Our target is the flagellar protein FlgN from Planctomycetota, or possibly one domain of it: METAWESEIAAFLAHLSNVQQKTLDVLTRKGRLLAAADTAGLAALEGEEEELIAGLQDCLRRREELLDRAGQEGLPSQNVRQLAQAVGGRPPSPLDDQMRRAAHRGRLLQHQSLVNWVLAQKTLIHLSQLLEIIATGGRLQPTYHKDSAIQATGALVDHAA

And our starting design was this 63-residue minibinder: SDIEEEIEKKVKKFEKKMKKLLKKLKKSGNPKFAQPIPLIEMELNSIKFINKIYKLLEKELKN

Predicted starting complex, target first:
């Protein structure tokens, strides 16, 4: 029933699923730490983030090796979906379900990463604005008036006391 | 794609801008900036990890 190629693709997708689940846990926890401005928690998470990077790089390496071997055998090798369709049974196959779940998790992980980016960016923007207020002695508060010609960002840059 | 490339450029531009700000704050020696500097450093470090993980996730989705 299952060919050697089907088994190898399934094993790759199972490994990818494991890495994706670990990534989701870490990224979700990072989001909470960013929202709470928990600097000690963020520093403590860095080891796990380095492990995720290594795991994701390992997945890319395994994918490349799998596709390279497929190409040497004359099989479609542009991506795992193309290969799986060539060696799999009629749709829907178990590989189709695994690939759909992997793609869905991948998009969810990208979304969480972008949320985390927005949280970090918002904090940096708020800090930059506070620094401008400190540097200008509160000049940004008068900027809430309609008619302001003052460039607060320029004042921060020029105010290198 | 063009959209992904544009986002990547904006993220790099923002990161570069904030690194320049951090460098100027450190050089100023102004005690009013002493508390914000470690917060800025931690957030920039967080963005570095986020960027690297996002890039790897993007590569997995395309292949």
């Amino acid at each position: 029933m299952e060919t050697a190629w089907e088994s190898e693709i399934a094993a790759f997708l199972a490994h990818l699923s494991n890495v994706q689940q670990k990534t989701l846990d870490v990224l979700t926890r990072k989001g909470r730490l960013l929202a709470a401005a928990d600097t000690a928690g963020l520093a403590a998470l860095e080891g796990e983030e380095e492990e995720l990077i290594a795991g994701l790089q390992d997945c890319l390496r395994r994918r490349e090796e799998l596709l390279d071997r497929a190409g040497q055998e004359g099989l479609p090798s542009q991506n795992v979906r193309q290969l799986a369709q060539a060696v799999g049974g009629r749709p829907p196959s178990p590989l189709d379900d695994q690939m759909r779940r992997a793609a869905h998790r991948g998009r969810l992980l990208q979304h969480q990463s972008l949320v985390n980016w927005v949280l970090a960016q918002k904090t940096l923007i708020h800090l930059s604005q506070l620094l401008e207020i400190i540097a200008t002695g509160g000049r940004l508060q008068p900027t809430y008036h309609k008619d302001s010609a003052i460039q607060a960002t320029g004042a921060l840059v020029d105010h290198a006391a | 794609s063009d959209i992904e490339e544009e986002i990547e450029k904006k993220v790099k531009k923002f990161e570069k801008k904030m690194k320049k700000l951090l460098k100027k704050l450190k050089k100023s020696g102004n005690p009013k900036f002493a508390q914000p500097i470690p917060l800025i450093e931690m957030e920039l470090n967080s963005i570095k990890f986020i960027n690297k993980i996002y890039k790897l996730l993007e590569k997995e989705l395309k292949n």

The site was almost entirely helical. The binder's second helix ran from the target's Leu131 and Ile134, past an acidic patch around Glu46, to Leu16, Leu60 and Arg63, while its first helix lay against the target's Trp117 and Leu124. Every structure and binding outcome here was predicted by computation, and none was measured.

We begin with K32R and N45F. The binder's Lys32 had rested on the target's Ile134, and Asn45 had hydrogen-bonded to the target's Glu46. The pair was likely a setback. Arg32 added a hydrogen bond to the Ile134 backbone, while Phe45 merely leaned on Glu46. A nonpolar ring was plausibly a poor partner for that carboxylate.

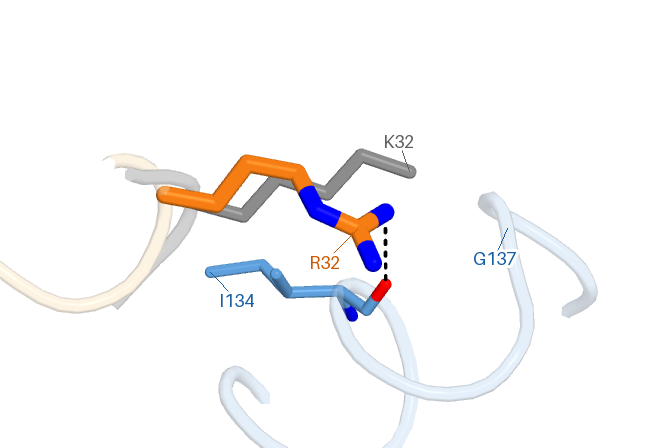
K32R near the target's Ile134 and Gly137, with the old side chain gray, the new one orange and target residues blue. The close-ups each come from a single predicted structure, whose polar contacts are dashed; a bond that most other predictions lack is treated as absent in the text.

Next came F49L and L56F. The binder's Phe49 had covered the target's Glu46, Glu49, Glu50 and Ile53, and its Leu56 had met the target's Ile53, Leu56 and Gln57. With these mutations, the predicted association deteriorated sharply. No reliable pose emerged, so contacts cannot tell us why.

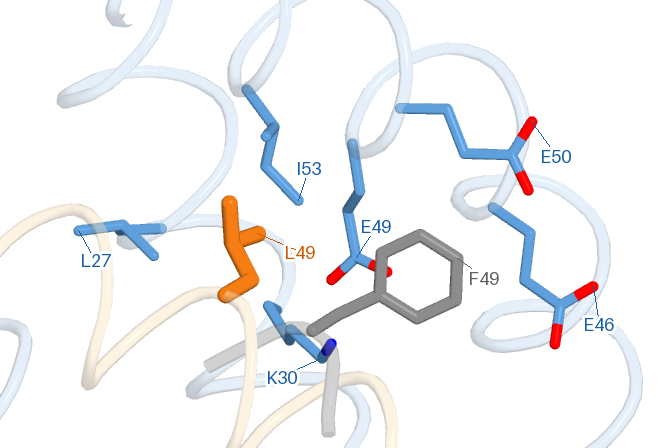
F49L among the target's Glu46, Glu49, Glu50 and Ile53.

L56F was also paired with L57Y. The two binder leucines had together touched the target's Ile53, Leu56, Gln57, Leu109 and Gln110. Introduced into the binder, the pair compromised its computed affinity. Tyr57 hydrogen-bonded to the target's Thr23, but Phe56 left Ile53, and the binder's Asn45 lost its hydrogen bond. Two bulky rings may have displaced the helix.

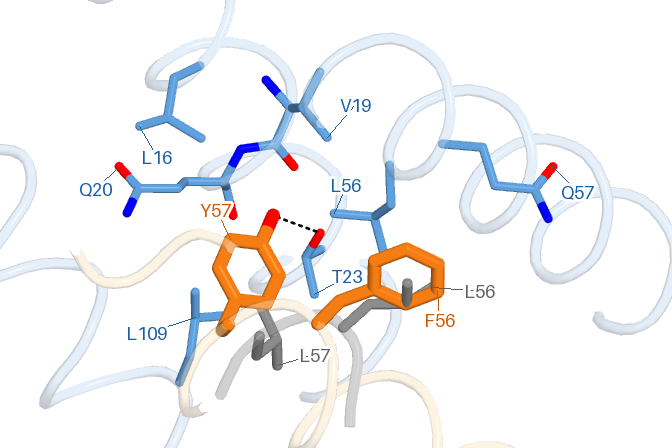
L57Y and L56F with the target's Gln20, Thr23, Leu56, Gln57 and Leu109.

Now take L25D and E58D. The binder's Leu25 had sat against the target's Leu131, while Glu58 only grazed the target's Gln110. These mutations yielded a binder predicted to be far looser. Its placement was uncertain, but I suspect that a charge beside the hydrophobic Leu131 was costly, and aspartate is also a poor helix former.

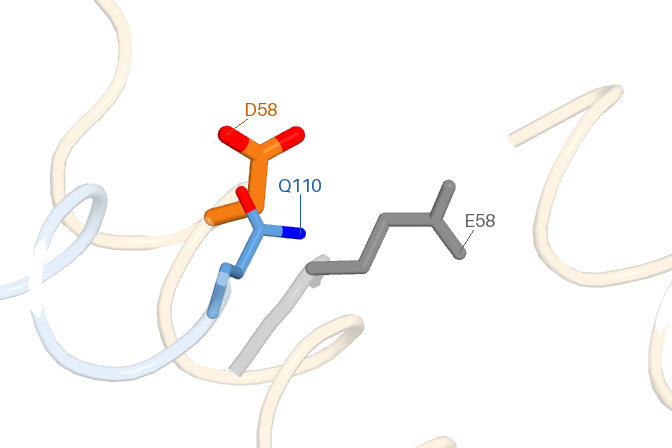
E58D near the target's Gln110, with the variant laid onto the earlier design's pose.

F33W and E60K changed opposite ends of the second helix. Phe33 had touched the target's Leu131 and Ile134, and Glu60 had met the target's Leu16 and Leu60 and formed a salt bridge with its Arg63. This was likely a major setback. Trp33 additionally reached the target's Ala135, but Lys60 kept only its packing against Leu60. Repulsion from Arg63 is a reasonable guess, though the tryptophan may share the blame.

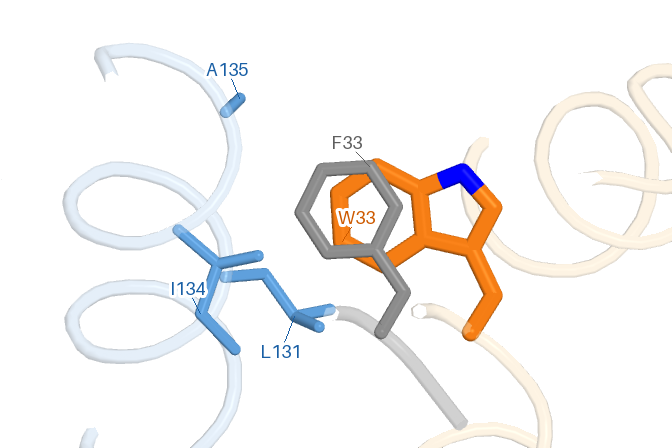
F33W beside the target's Leu131, Ile134 and Ala135.

Then came I47A with L57Y. The binder's Ile47 had lain on the target's Trp117 and Ala120, and Leu57 on the target's Leu56, Leu109 and Gln110. The modelled association seemed to deteriorate greatly, and no dependable pose was found. Trimming Ile47 may have removed hydrophobic support while the tyrosine crowded its surroundings.

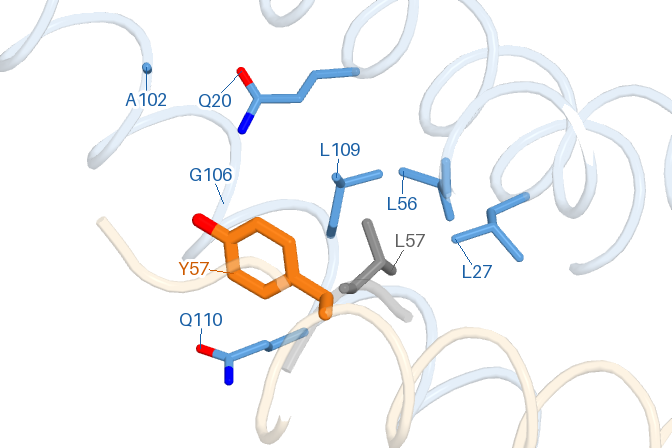
L57Y among the target's Leu56, Gly106, Leu109 and Gln110.

Consider S28A and E43Y. The binder's Ser28 had no lasting partner, while Glu43 had touched the target's Thr123 and Leu124. The predicted affinity was conserved. Tyr43 kept those neighbours, reached the target's Leu42 and Ala120, and hydrogen-bonded to the backbone of its Leu34 and Ala37. There was apparently room for a ring, but extra contacts brought no net gain.

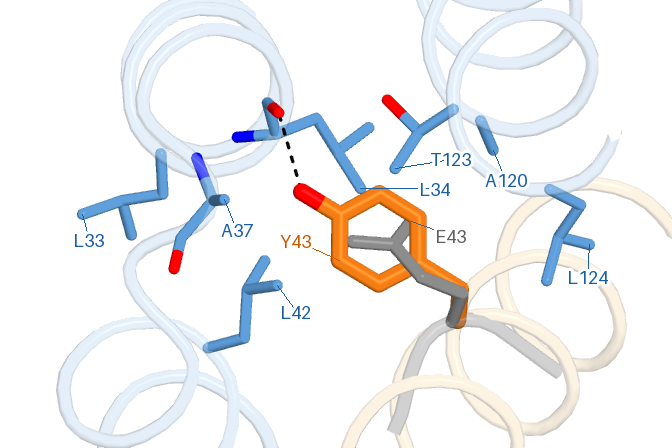
E43Y with the target's Leu34, Ala37, Leu42, Thr123 and Leu124.

F49W and L61Y enlarged two binder residues. Phe49 had covered the target's acidic patch and Ile53, and Leu61 had met the target's Ala103, Gly106, Arg107 and Gln110. They yielded a binder computed to match the running best. Trp49 kept the same partners and Tyr61 lost only Ala103, suggesting that both places could accommodate a larger ring.

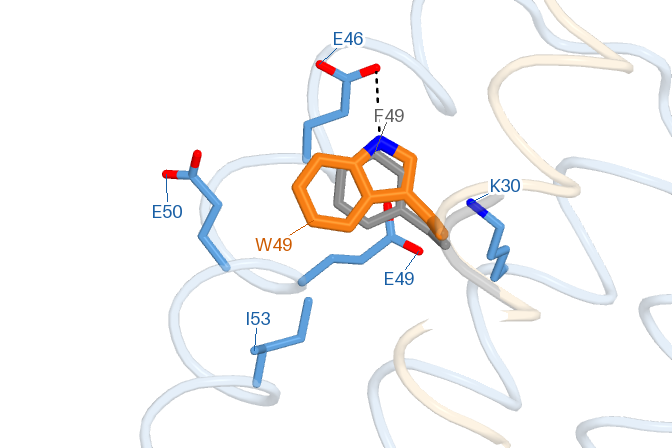
F49W against the target's Glu46, Glu49, Glu50 and Ile53.

Another variant combined M42E and L57V. The binder's Met42 had touched the target's Thr39 and Leu42, and Leu57 the target's Leu56, Leu109 and Gln110. This was likely a wash. Glu42 added a hydrogen bond to the backbone of the target's Ala43, and Val57 settled on the target's Gly106 and Leu109. Small gains and losses may have cancelled.

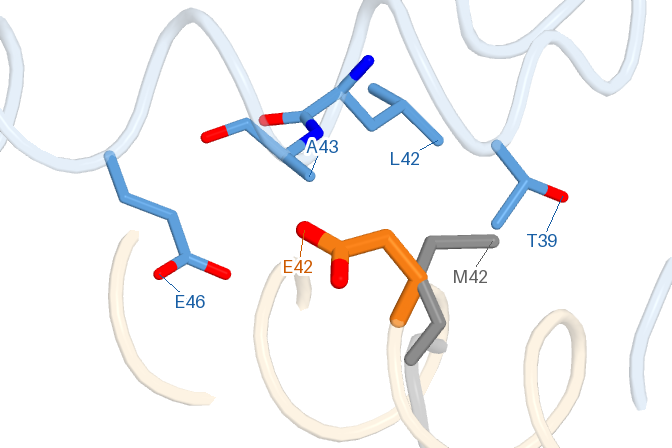
M42E beside the target's Thr39, Leu42, Ala43 and Glu46.

With S46Y and N51I, we turn to lightly engaged binder residues. Ser46 had brushed the target's Lys30, Leu34 and Leu42, and Asn51 its Trp117. The predicted association deteriorated. Tyr46 hydrogen-bonded to the target's Asn116 and Leu27 backbone, and Ile51 pressed on Trp117. However, the binder's Asn45 and Phe49 both left the target's Glu46, so the added bulk perhaps disturbed the neighbouring fit.

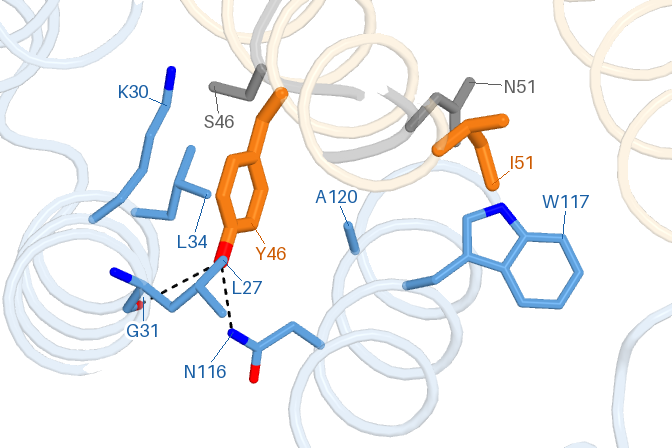
S46Y and N51I with the target's Leu27, Lys30, Leu34, Asn116 and Trp117.

N45W came with I50Q. The binder's Asn45 had bonded to the target's Glu46, and Ile50 had nestled among the target's Lys30, Asn116 and Trp117. These mutations compromised the expected affinity. Trp45 lay on the acidic patch without that bond, and Gln50 gave up Trp117 while hydrogen-bonding to the target's Ser113. Either loss could have mattered.

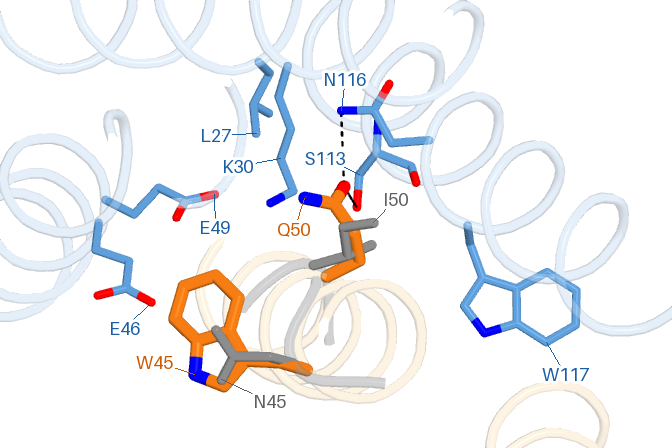
I50Q and N45W with the target's Lys30, Glu46, Glu49, Ser113 and Trp117.

Next were N51T and L57Q. The binder's Asn51 had skimmed the target's Trp117, and Leu57 had met the target's Leu56, Leu109 and Gln110. They yielded a binder predicted to equal the running best. Thr51 made no persistent contact, and Gln57 touched the target's Gly106 and Leu109, so position 57 apparently did not require leucine.

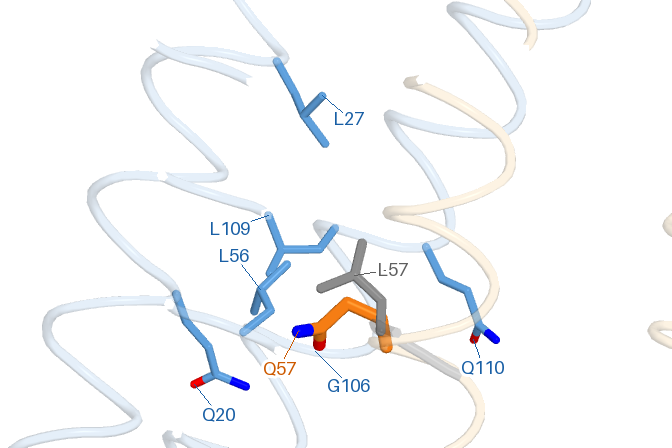
L57Q near the target's Leu56, Gly106, Leu109 and Gln110.

S28F and E60M replaced the binder's unengaged Ser28 and its Glu60, which had bonded to the target's Arg63 and Leu60 backbone. The pair was likely a setback. Phe28 found no steady partner, and Met60 touched the target's Leu16, Cys59 and Leu60 without those bonds. Perhaps flexible methionine repaid too little, or the unpartnered ring carried its own cost.

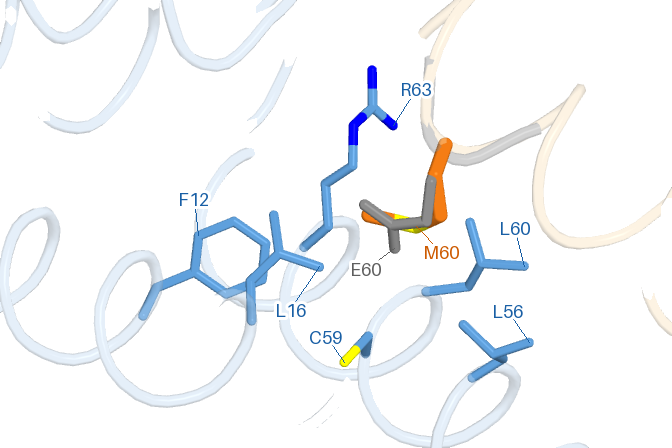
E60M among the target's Leu16, Cys59, Leu60 and Arg63.

Now for I53L and K59R. The binder's Ile53 had touched the target's Leu27 and Ile53, and Lys59 the target's Leu60. With these mutations, the computed association seemed to deteriorate. Leu53 added the target's Thr23 and Leu56, and Arg59 kept its partner, but the binder's Phe49 and Ile50 lost the target's Glu46 and Lys30, respectively. Even altered branching may have shifted the packing.

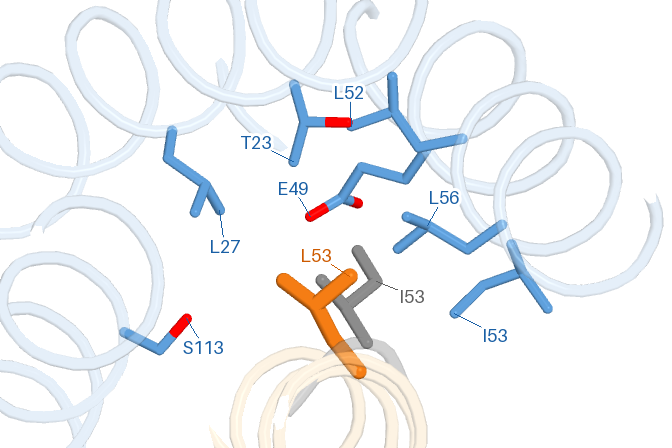
I53L with the target's Thr23, Leu27, Ile53 and Leu56.

M42Q and L57V were also made on the starting design, where Met42 touched the target's Thr39 and Leu42, and Leu57 its Leu56, Leu109 and Gln110. They improved the predicted affinity, and this variant became the running best. Gln42 kept the old partners, added the target's Ala43 and hydrogen-bonded to its Glu46, while Val57 again met the target's Gly106 and Leu109. The earlier M42E variant also carried Val57, so we can credit glutamine over glutamate. Presumably an amide that can donate a hydrogen bond suited Glu46 better than another negative charge did.

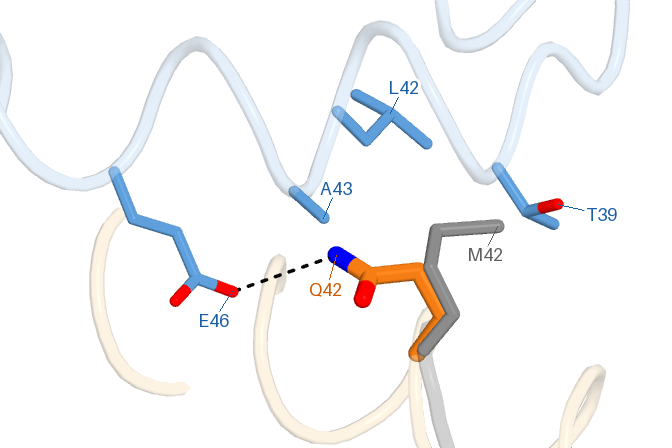
M42Q beside the target's Thr39, Leu42, Ala43 and Glu46.

On that background came L39I and N63L. The binder's Leu39 had touched the target's Leu127, and its terminal Asn63 had held the target's Arg63. These yielded a binder modelled as equivalent to the running best. Ile39 added the target's Thr39, while Leu63 met the target's Met99 and made backbone hydrogen bonds with its Val80 and Arg81. The binder's Glu60 lost its salt bridge, possibly offsetting those gains.

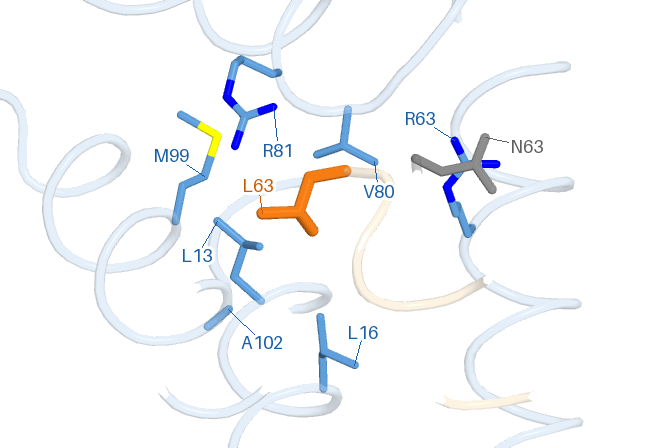
N63L near the target's Arg63, Val80, Arg81 and Met99.

Then came V11A and E60L. The binder's Val11 had rested on the target's Trp117, and Glu60 had touched the target's Leu16 and Leu60 while pairing with its Arg63. This was likely an improvement, and both mutations were carried forward. The new leucine nestled among the target's Leu16, Leu56, Cys59 and Leu60, with its backbone hydrogen-bonded to Arg63. Ala11 stayed on Trp117, and the binder's Glu15 gained a hydrogen bond to the target's Gln121, although Gln42 lost its bond to the target's Glu46. Leucine may have fitted this hydrophobic pocket better than methionine, or alanine may have let the first helix settle; we cannot separate the two.

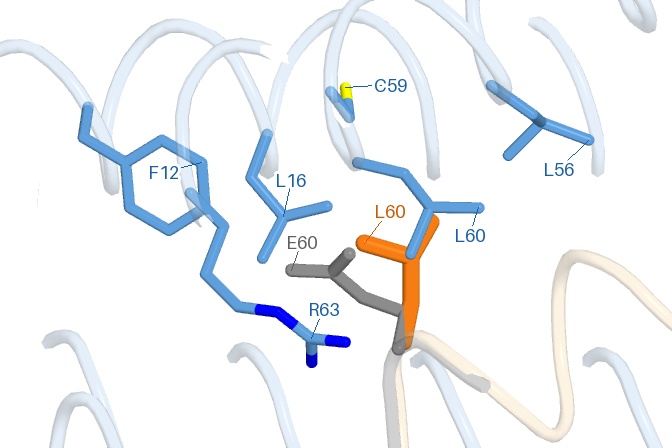
E60L among the target's Leu16, Leu56, Cys59, Leu60 and Arg63.

P38E was then paired with N63L. The binder's Pro38 had no regular partner, and the Asn63 backbone had bonded to the target's Arg63. The predicted association seemed to hold. Glu38 hydrogen-bonded to the target's Thr39, and Leu63 added the target's Val80 and Met99. Meanwhile the binder's Lys32 and Phe33 left the target's Ile134, which perhaps evened things out.

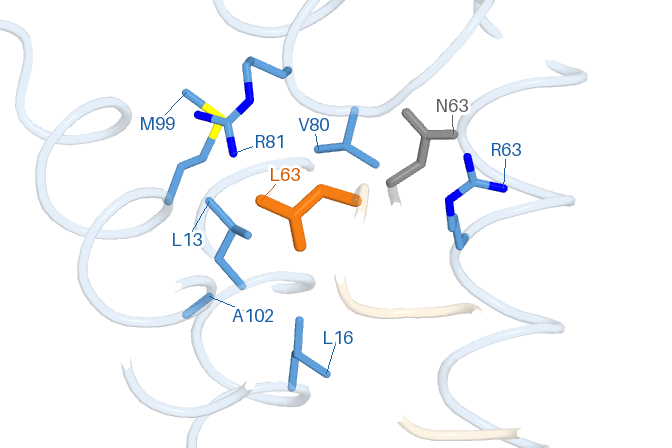
N63L with the target's Arg63, Val80 and Met99.

Take A11N and N45H. The binder's Ala11 had touched the target's Trp117, and Asn45 had bonded to the target's Glu46. Introduced together, they compromised the computed affinity. Asn11 stayed on Trp117, His45 bonded to the target's Glu49 instead, and the binder's Glu15 lost its bond to the target's Gln121. Either a polar group against the tryptophan or the rearranged bonds could have been responsible.

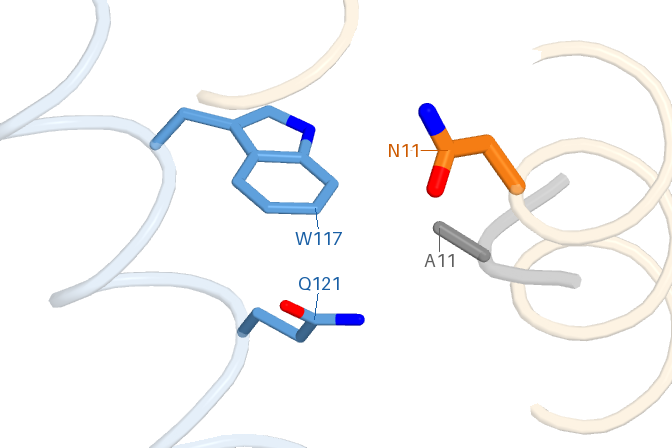
A11N beside the target's Trp117 and Gln121.

So the best design overall carried V11A, M42Q, L57V and E60L. It was predicted to bind far better than the start, with a confidently modelled interface. Here is its sequence: SDIEEEIEKKAKKFEKKMKKLLKKLKKSGNPKFAQPIPLIEQELNSIKFINKIYKLVEKLLKN

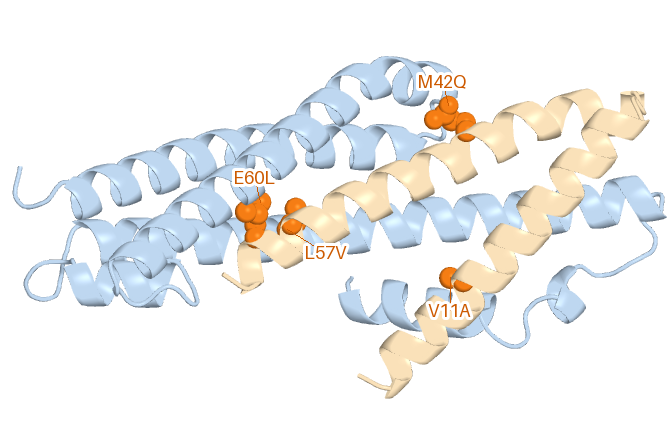
The whole final complex, with the target pale blue, the binder pale orange and the side chains that differ from the start as orange spheres.

What, then, does this target want? The predictions favor a long helix with a largely hydrophobic face, carried by the binder's Ile47, Phe49, Ile50, Ile53, Leu56 and Leu61, with Phe14, Leu25 and Phe33 covering the target's stretch from Leu124 to Ile134. They favor leucine at binder position 60 together with alanine at 11, a modest side chain such as valine at 57, and probably an aromatic ring at 49. Beside the target's Glu46, they favor neutral amides, the binder's Gln42 and Asn45.

What to avoid is less certain, because the mutations came in pairs. On the binder, the predictions argue against rings at 45, 46, 56 and 57, aspartate at 25, lysine at 60, and replacing the isoleucines at 47, 50 and 53. Extra contacts alone often brought no predicted gain, so check what a new side chain costs its neighbours.